Client: What surface of the target does this antibody Fv cover?

Consultant: It covers an exposed strand of a DUF4258 domain-containing protein from Micrococcales, the helix leading into that strand, a nearby loop and the C-terminal end. All structures and outcomes here are computed, and none has been confirmed by experiment.

Client: These are the starting sequences, each chain numbered sequentially rather than by an antibody scheme.

Target: MPIEWTTSAGKHKVPREDVLYAIANATGSEELQGHPGETTTVYVGHPHGQTDRYIEVIVAVRPPATLTIFHAMPLTDLYRHLI

Starting Fv: VH: QVQLTESGPGLVAPSQSLSITCTVSGFSLTRLIVHWVRQPPGKGLEWLVVIYLFGGASYNSALKSRLSISKDNSKSQVFLKMNSLQTDDTAMYYCARKRPFDYWGQGTTLTVSS VL: DIELTQSPATLSVTPGDSVSLSCRASQSVSDYLHWYQQKSHESPRLLIKYATTLESGIPSRFSGSGSGTDFTLSINSVETEDFGMYFCQQAYSSVVTFGGGTKLEIK

Co-folded model of the target and the binder:
Amino acid sequence: MPIEWTTSAGKHKVPREDVLYAIANATGSEELQGHPGETTTVYVGHPHGQTDRYIEVIVAVRPPATLTIFHAMPLTDLYRHLI
Amino acid sequence: QVQLTESGPGLVAPSQSLSITCTVSGFSLTRLIVHWVRQPPGKGLEWLVVIYLFGGASYNSALKSRLSISKDNSKSQVFLKMNSLQTDDTAMYYCARKRPFDYWGQGTTLTVSS
Amino acid sequence: DIELTQSPATLSVTPGDSVSLSCRASQSVSDYLHWYQQKSHESPRLLIKYATTLESGIPSRFSGSGSGTDFTLSINSVETEDFGMYFCQQAYSSVVTFGGGTKLEIK
């Protein structure tokens, strides 16, 4: 599945490999309101295996095969219930 | 209504393996994580392991070599295995949901005895 | 691992007394410090999350304070149902740890 990255995904300068690690090793997720035809999910996880830090990542999936990452930053209070 | 329920063998001989199951309802294992915690009789709480959404895990450092964890999201079940049981593994075993642990199961007792 | 030290180990009080229970972390856990109550023959119950936030359904006589390494659980006017064990927990690290507990018992 190809992964697309918006400009906003890079705004907080989280390296792409950290984003992918956090999704793969996510501690929690929540479905968010998004556009029709997409499933929008926030994932919370560690950016790598050697830290106690958390990041939040928002992903939209559009069938049949598009995954877009448009938000990645240090964990905020809004999503801390997902750790 | 969120609920967690542990089930296990009750009595196991030393050197055998523990297998216990946490069955959850009222939330999805695709969204929230489950931890295992144990409590020896008359003693405090000892965290064991957590399983993450996609099957990764973090383990109690002292027990890592003896623990494994897995889950079946479609059955709403989390599985704990502990190898090489000894009598000091006798405890109540709990599963609990996410951080902080807002919902706990009732626990299942394991006795390790000859 | 992050070590949590609870004191005192046992606290004997009369209903109506006000008490404070201490939890000290071996390194900063920010506000990722939670408190649990465990009554005899029951599962633990979450009381306080993120050091200071009262969990829904918990009586207002319970409160929490602190950040970093020094944390306190306070019970204003202890009631008979409050006797039991109290545990602090850090969930800052990927390896979760609990304190050794404080037993609150009737004098």

How do they meet?

Consultant: VH CDR-H1 and CDR-H2 lie along target Ile23 to Ser29, while CDR-H3 reaches Tyr54 and Ile83. VL meets target Asp52, Arg80 and Ile83. Binder residues carry a VH or VL label, and each trial is compared with the current lead, initially this design.

Client: What does VH Leu53Tyr do?

Consultant: Predicted affinity falls sharply. In CDR-H2, VH Leu53 forms a backbone hydrogen bond with target Ala26 and rests against Ala26 through Ser29. The tyrosine variant has no reliable pose, but its ring may be too bulky to lie so close to the strand.

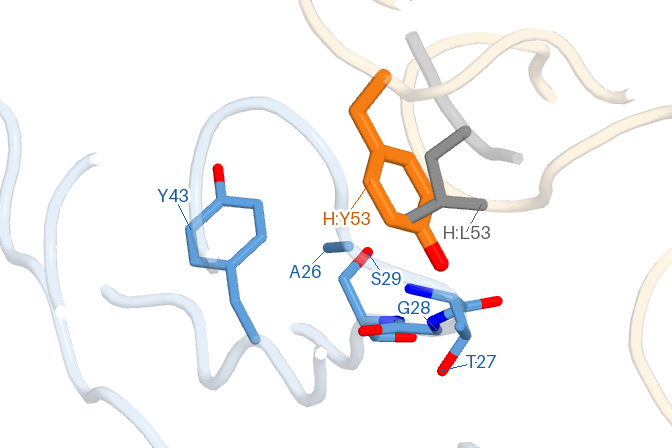
VH Leu53Tyr is shown by target Ala26 to Ser29 and Tyr43, with the old side chain gray, the new one orange and target residues blue. Dashes in these pictures mark polar contacts in a single prediction; only those that persist from model to model count as bonds in the text.

Client: And VH Leu53Gln?

Consultant: It is predicted to bind worse. Its placement is uncertain, so I can only infer that a polar amide is a poor replacement for leucine's nonpolar contact with the strand.

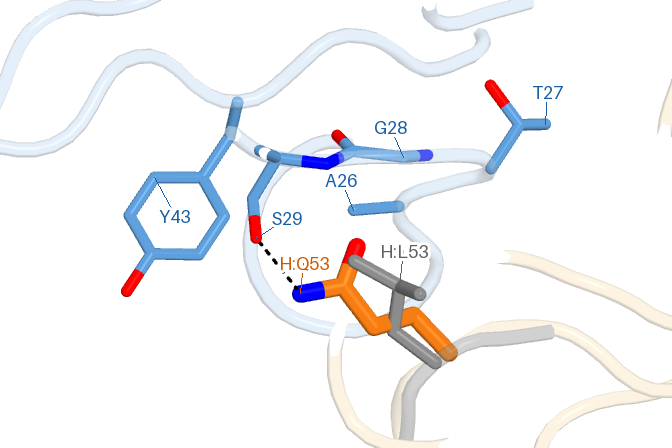
VH Leu53Gln appears with target Ala26 to Ser29 and Tyr43.

Client: How does VH Leu32Met fare in CDR-H1?

Consultant: The modelled interaction gets weaker. VH Leu32 only grazes target Leu82, and the methionine variant cannot be placed confidently, so the contacts do not explain the loss.

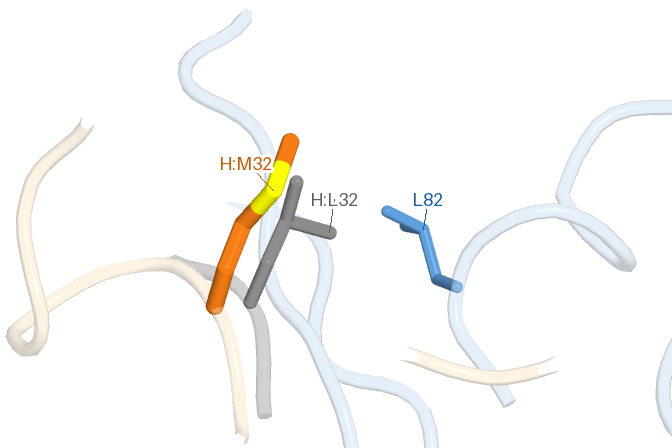
VH Leu32Met is drawn beside target Leu82.

Client: What about its neighbour, with VH Arg31Tyr?

Consultant: Predicted affinity stays about the same, so the current lead stands. Both residues make a backbone hydrogen bond with target Ser29. Tyrosine also leans on Ser29 and Glu30, but that extra contact brings no evident benefit.

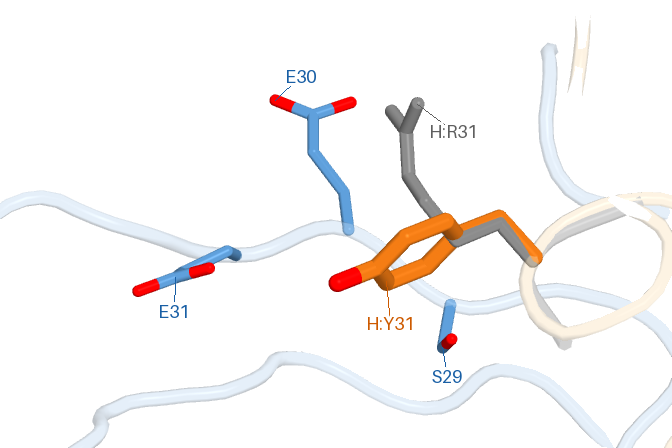
VH Arg31Tyr is shown with target Ser29, Glu30 and Glu31.

Client: What happens with VH Leu53Ile?

Consultant: This is expected to be a weaker binder, and it has no dependable pose. Isoleucine is as nonpolar as leucine but branches closer to the backbone. Together with tyrosine and glutamine, it suggests that the target strand favors leucine's particular shape.

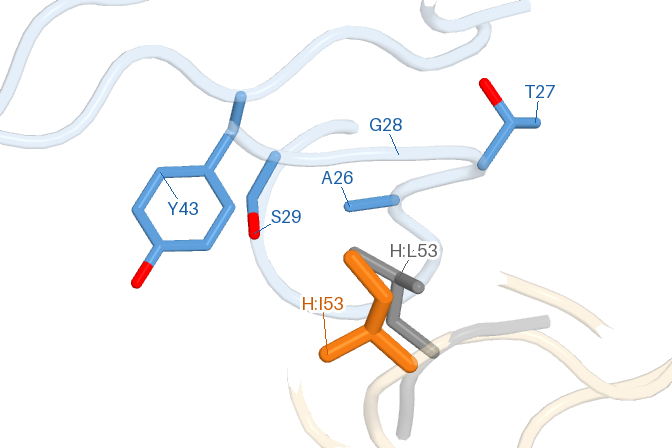
VH Leu53Ile sits by target Ala26 to Ser29 and Tyr43.

Client: What does VL Asp31Gly do in CDR-L1?

Consultant: Predicted affinity falls. VL Asp31 forms a salt bridge with target Arg80, and glycine has no side chain to supply that charge. This is a plausible cause, although the variant's pose is unresolved.

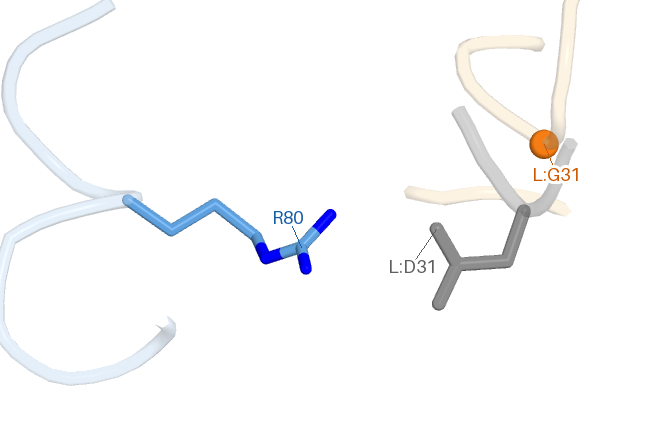
VL Asp31Gly is pictured with target Arg80.

Client: And VH Arg31Gln together with VL Asp31Tyr?

Consultant: The pair is predicted to bind worse. The original residues provide a backbone bond to target Ser29 and the salt bridge to Arg80. Tyrosine cannot replace that charge, but with both changed and no trustworthy pose, I cannot apportion the loss.

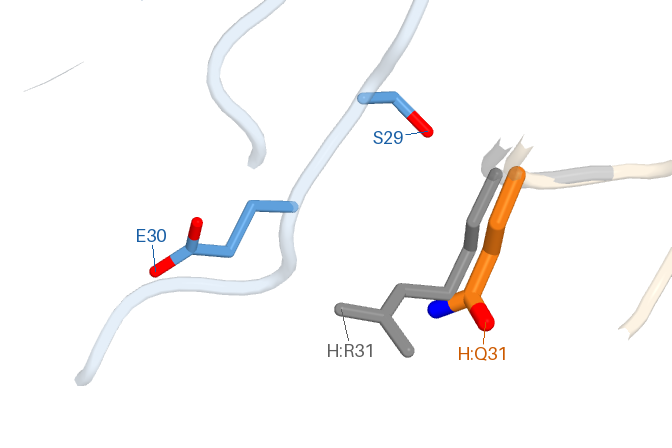
VH Arg31Gln is drawn near target Ser29 and Glu30.

Client: How about VH Tyr52Leu with VL Tyr92Ser?

Consultant: The modelled interaction gets much stronger, and this becomes the current lead. VH Tyr52 lies against target Ala26 and Thr27, whereas leucine contacts Asn25. In CDR-L3, VL Tyr92 rests on target Asp52, whereas serine only brushes His46, Thr51, Asp52 and Tyr54. The backbone of neighbouring VL Ala91 gains a hydrogen bond to target Tyr54. Shedding bulky rings may let the loops settle closer, though neither substitution can be credited alone.

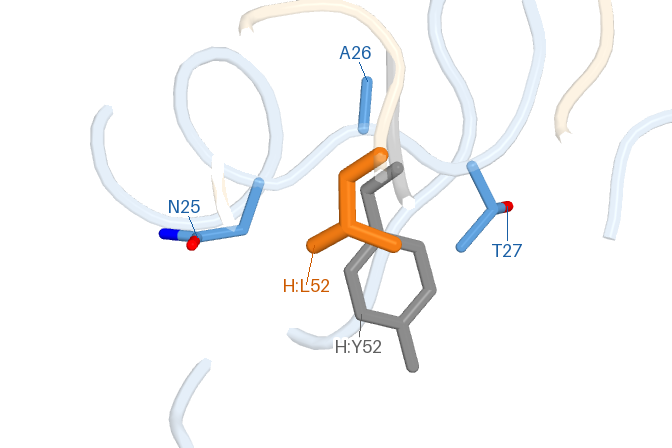
VH Tyr52Leu is shown against target Asn25, Ala26 and Thr27.

Client: From that design, what does VH Leu52Lys do?

Consultant: It is expected to be a far weaker binder. Leucine sits against target Asn25, while the lysine variant finds no convincing pose. A positive charge may be costly to bury against this uncharged end of the helix.

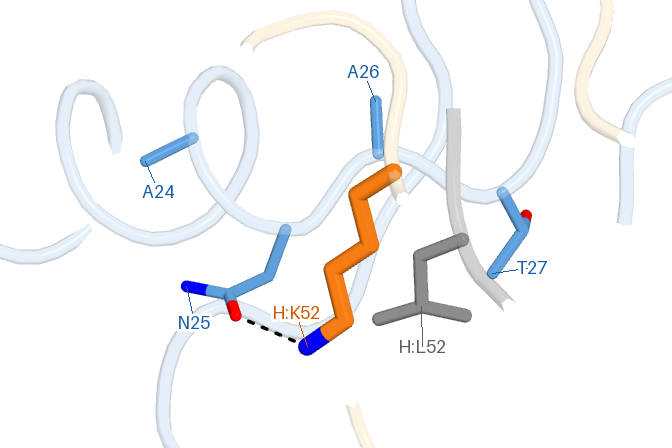
VH Leu52Lys appears beside target Ala24 to Thr27.

Client: And VH Ile33Asp in CDR-H1?

Consultant: Predicted affinity drops. Isoleucine presses against target Thr27, and aspartate keeps that contact while adding a backbone hydrogen bond to it. The likely cost is partly burying a carboxylate where a nonpolar group sat, which the new bond does not repay.

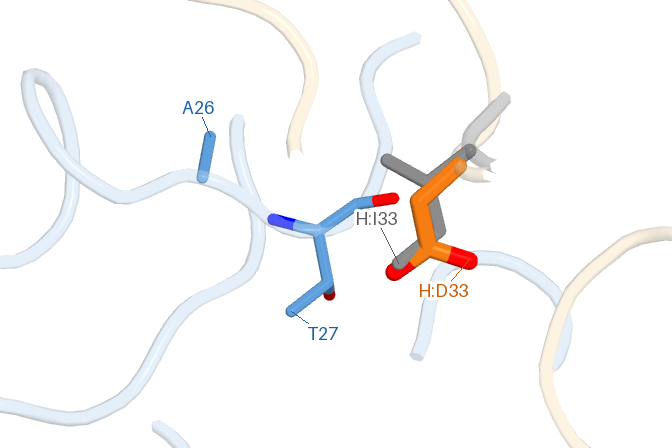
VH Ile33Asp is shown with target Ala26 and Thr27.

Client: What comes of VL Ser92Thr?

Consultant: The modelled interaction weakens. Like serine, threonine only skims target His46, Asp52 and Tyr54, but the bond from the VL Ala91 backbone to Tyr54 disappears. The added methyl group may keep the loop from approaching as closely.

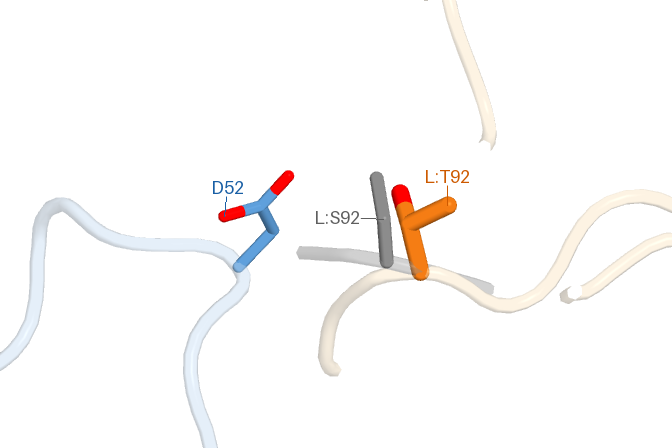
VL Ser92Thr is drawn next to target Asp52.

Client: What about VH Arg31Lys with VL Asp31Asn?

Consultant: That design is predicted to bind much worse. In the current lead, VH Arg31 also makes a salt bridge with target Glu31. Lysine loses it, keeping only the backbone bond to Ser29. On VL, neutral asparagine gives up the salt bridge to target Arg80 and hardly reaches it. Either loss could contribute.

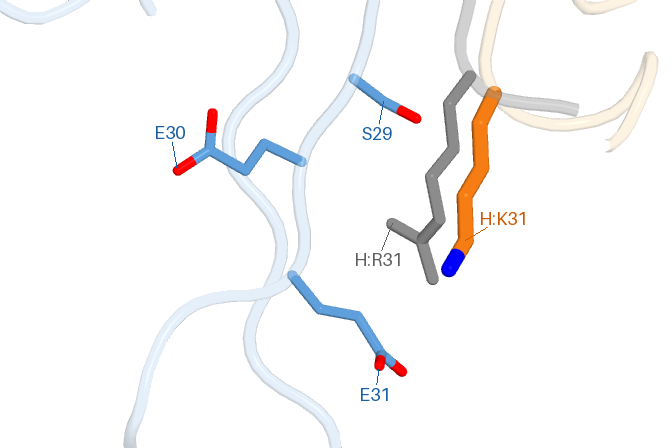
VH Arg31Lys is pictured with target Ser29, Glu30 and Glu31.

Client: How does VH Arg99Phe fare in CDR-H3?

Consultant: Predicted affinity falls steeply. Arginine lies against target Ile83 and shares a backbone hydrogen bond with it. The variant's pose is uncertain, but a rigid, nonpolar ring may be a poor substitute for a flexible, charged side chain near the target's C-terminus.

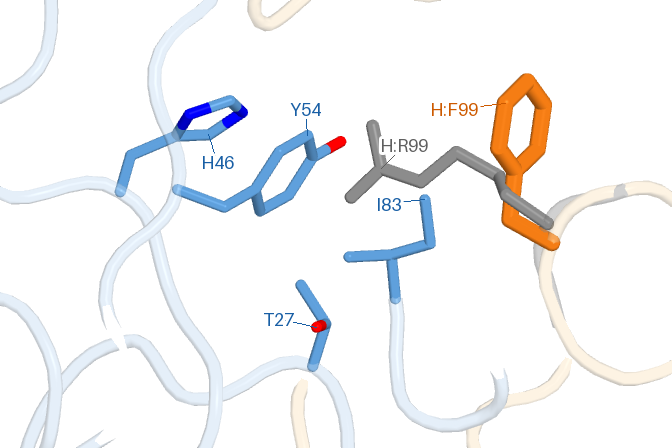
VH Arg99Phe, laid onto the earlier design's pose, is shown with target Thr27, His46, Tyr54 and Ile83.

Client: And VH Leu32Trp with VL Ser30Ala?

Consultant: Expect a weaker binder. VH Leu32 lightly touches target Thr27, His81 and Leu82, while tryptophan only grazes His81. Neither residue at VL position 30 holds a steady target contact. Such marginal contacts leave the cause unclear.

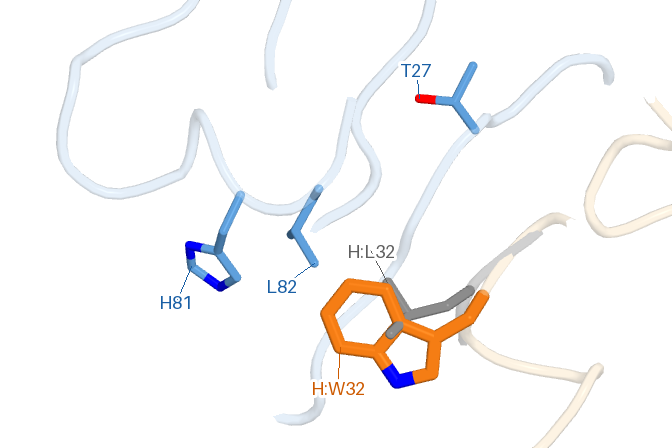
VH Leu32Trp appears with target Thr27, His81 and Leu82.

Client: What do VH Ile33Leu and VL Asp31Glu do together?

Consultant: The modelled interaction gets far weaker. The original residues supply the packing on target Thr27 and the salt bridge to Arg80, and the variant has no reliable pose. Both substitutions preserve chemical character, so shape or reach probably matters at one or both sites.

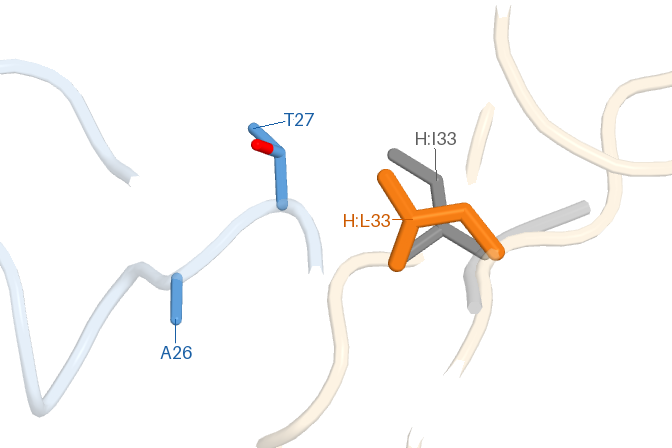
VH Ile33Leu is drawn by target Ala26 and Thr27.

Client: What does VH Arg31Asn do?

Consultant: Predicted affinity rises, making this the current lead. Asparagine gives up the salt bridge to target Glu31 but keeps the backbone bond to Ser29. It also nestles against Ser29 and hydrogen bonds to both its backbone and its side chain. A short amide seems well matched to these nearby polar groups, and a positive charge appears dispensable here.

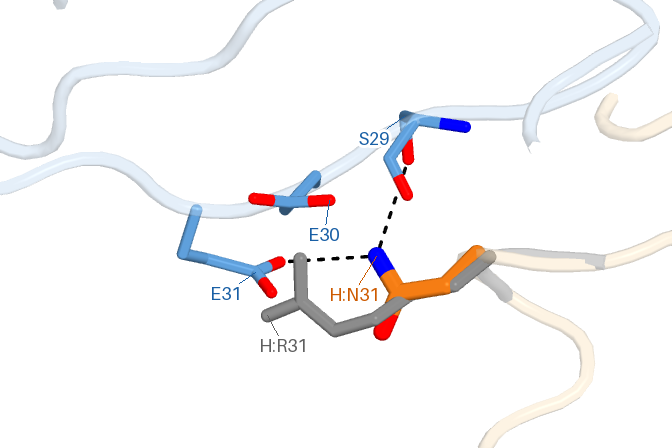
VH Arg31Asn is shown beside target Ser29, Glu30 and Glu31.

Client: And VL Ser92Gly?

Consultant: It is predicted to bind better and is carried forward. Serine only brushes target His46, Asp52 and Tyr54, whereas glycine hydrogen bonds to Tyr54 through its backbone. Given the threonine result, less bulk here probably lets the main chain reach the target.

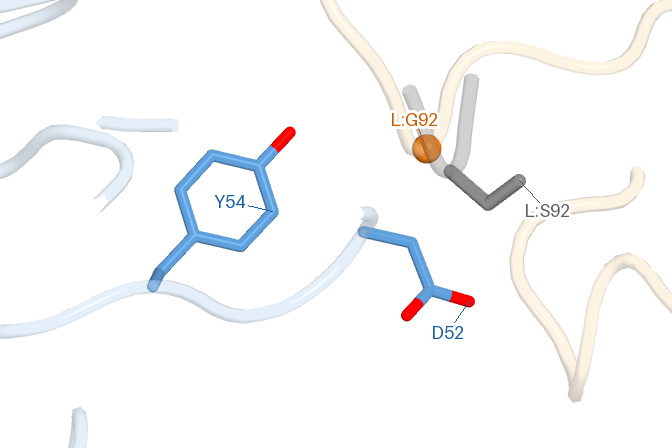
VL Ser92Gly is pictured with target Asp52 and Tyr54.

Client: What happens with VL Ser93Tyr?

Consultant: The modelled interaction gets stronger, and this substitution is kept too. In the current lead, serine makes only glancing contact with target His46, Thr51 and Asp52. Tyrosine spreads across Gln50, Thr51 and Asp52, and the VL Gly92 backbone gains a hydrogen bond to target His46. The ring probably covers loop surface that serine is too small to use.

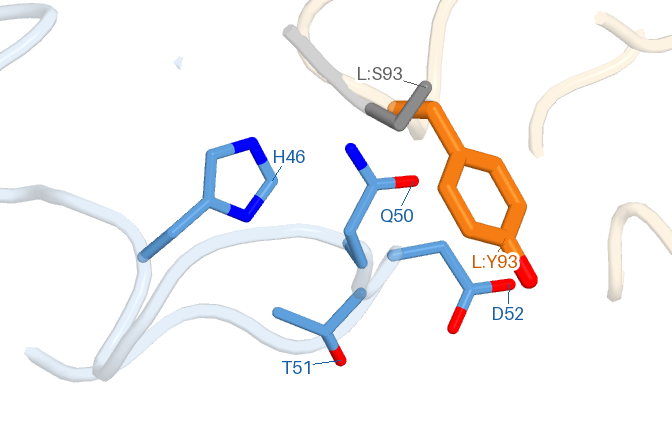
VL Ser93Tyr is drawn with target His46, Gln50, Thr51 and Asp52.

Client: Which design comes out best overall?

Consultant: The one combining VH Arg31Asn and Tyr52Leu with VL Tyr92Gly and Ser93Tyr. It is expected to be a far stronger binder than the starting design, and its interface is predicted with confidence.

Final Fv: VH: QVQLTESGPGLVAPSQSLSITCTVSGFSLTNLIVHWVRQPPGKGLEWLVVILLFGGASYNSALKSRLSISKDNSKSQVFLKMNSLQTDDTAMYYCARKRPFDYWGQGTTLTVSS VL: DIELTQSPATLSVTPGDSVSLSCRASQSVSDYLHWYQQKSHESPRLLIKYATTLESGIPSRFSGSGSGTDFTLSINSVETEDFGMYFCQQAGYSVVTFGGGTKLEIK

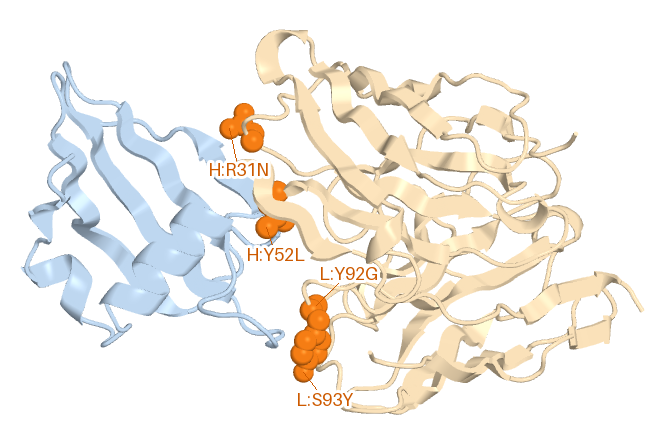
The final complex is shown with the target pale blue, the binder pale orange and side chains that differ from the start as orange spheres.

Client: So what does this target want from a binder?

Consultant: Along target Ile23 to Ser29, the predictions favor well-fitted nonpolar side chains alongside backbone hydrogen bonds. VH Leu53 lies on the strand, VH Ile33 on Thr27 and VH Leu52 on Asn25, with the unvaried VH Phe54 against Ile23 and Tyr43. Target Ser29 suits a short amide, supplied by VH Asn31.

At the C-terminal end, they favor VL Asp31 opposite target Arg80, since every design replacing it has lower predicted affinity, though only glycine is tried alone. They also favor VH Arg99, which in the final model lies on target Ile83 and hydrogen bonds to His46 and Tyr54. The unvaried VL Tyr32 and Tyr50 help cover Ile83. Around target His46 to Tyr54, the preference is for glycine at VL position 92, whose backbone forms the bonds, beside an aromatic ring at 93.

The predictions argue against lysine at VH 52, aspartate at VH 33, phenylalanine at VH 99, added bulk at VL 92 and removal of the charge at VL 31. They also caution against seemingly conservative replacements for VH Leu32 and Leu53, where similar chemistry is not enough to preserve the modelled interaction.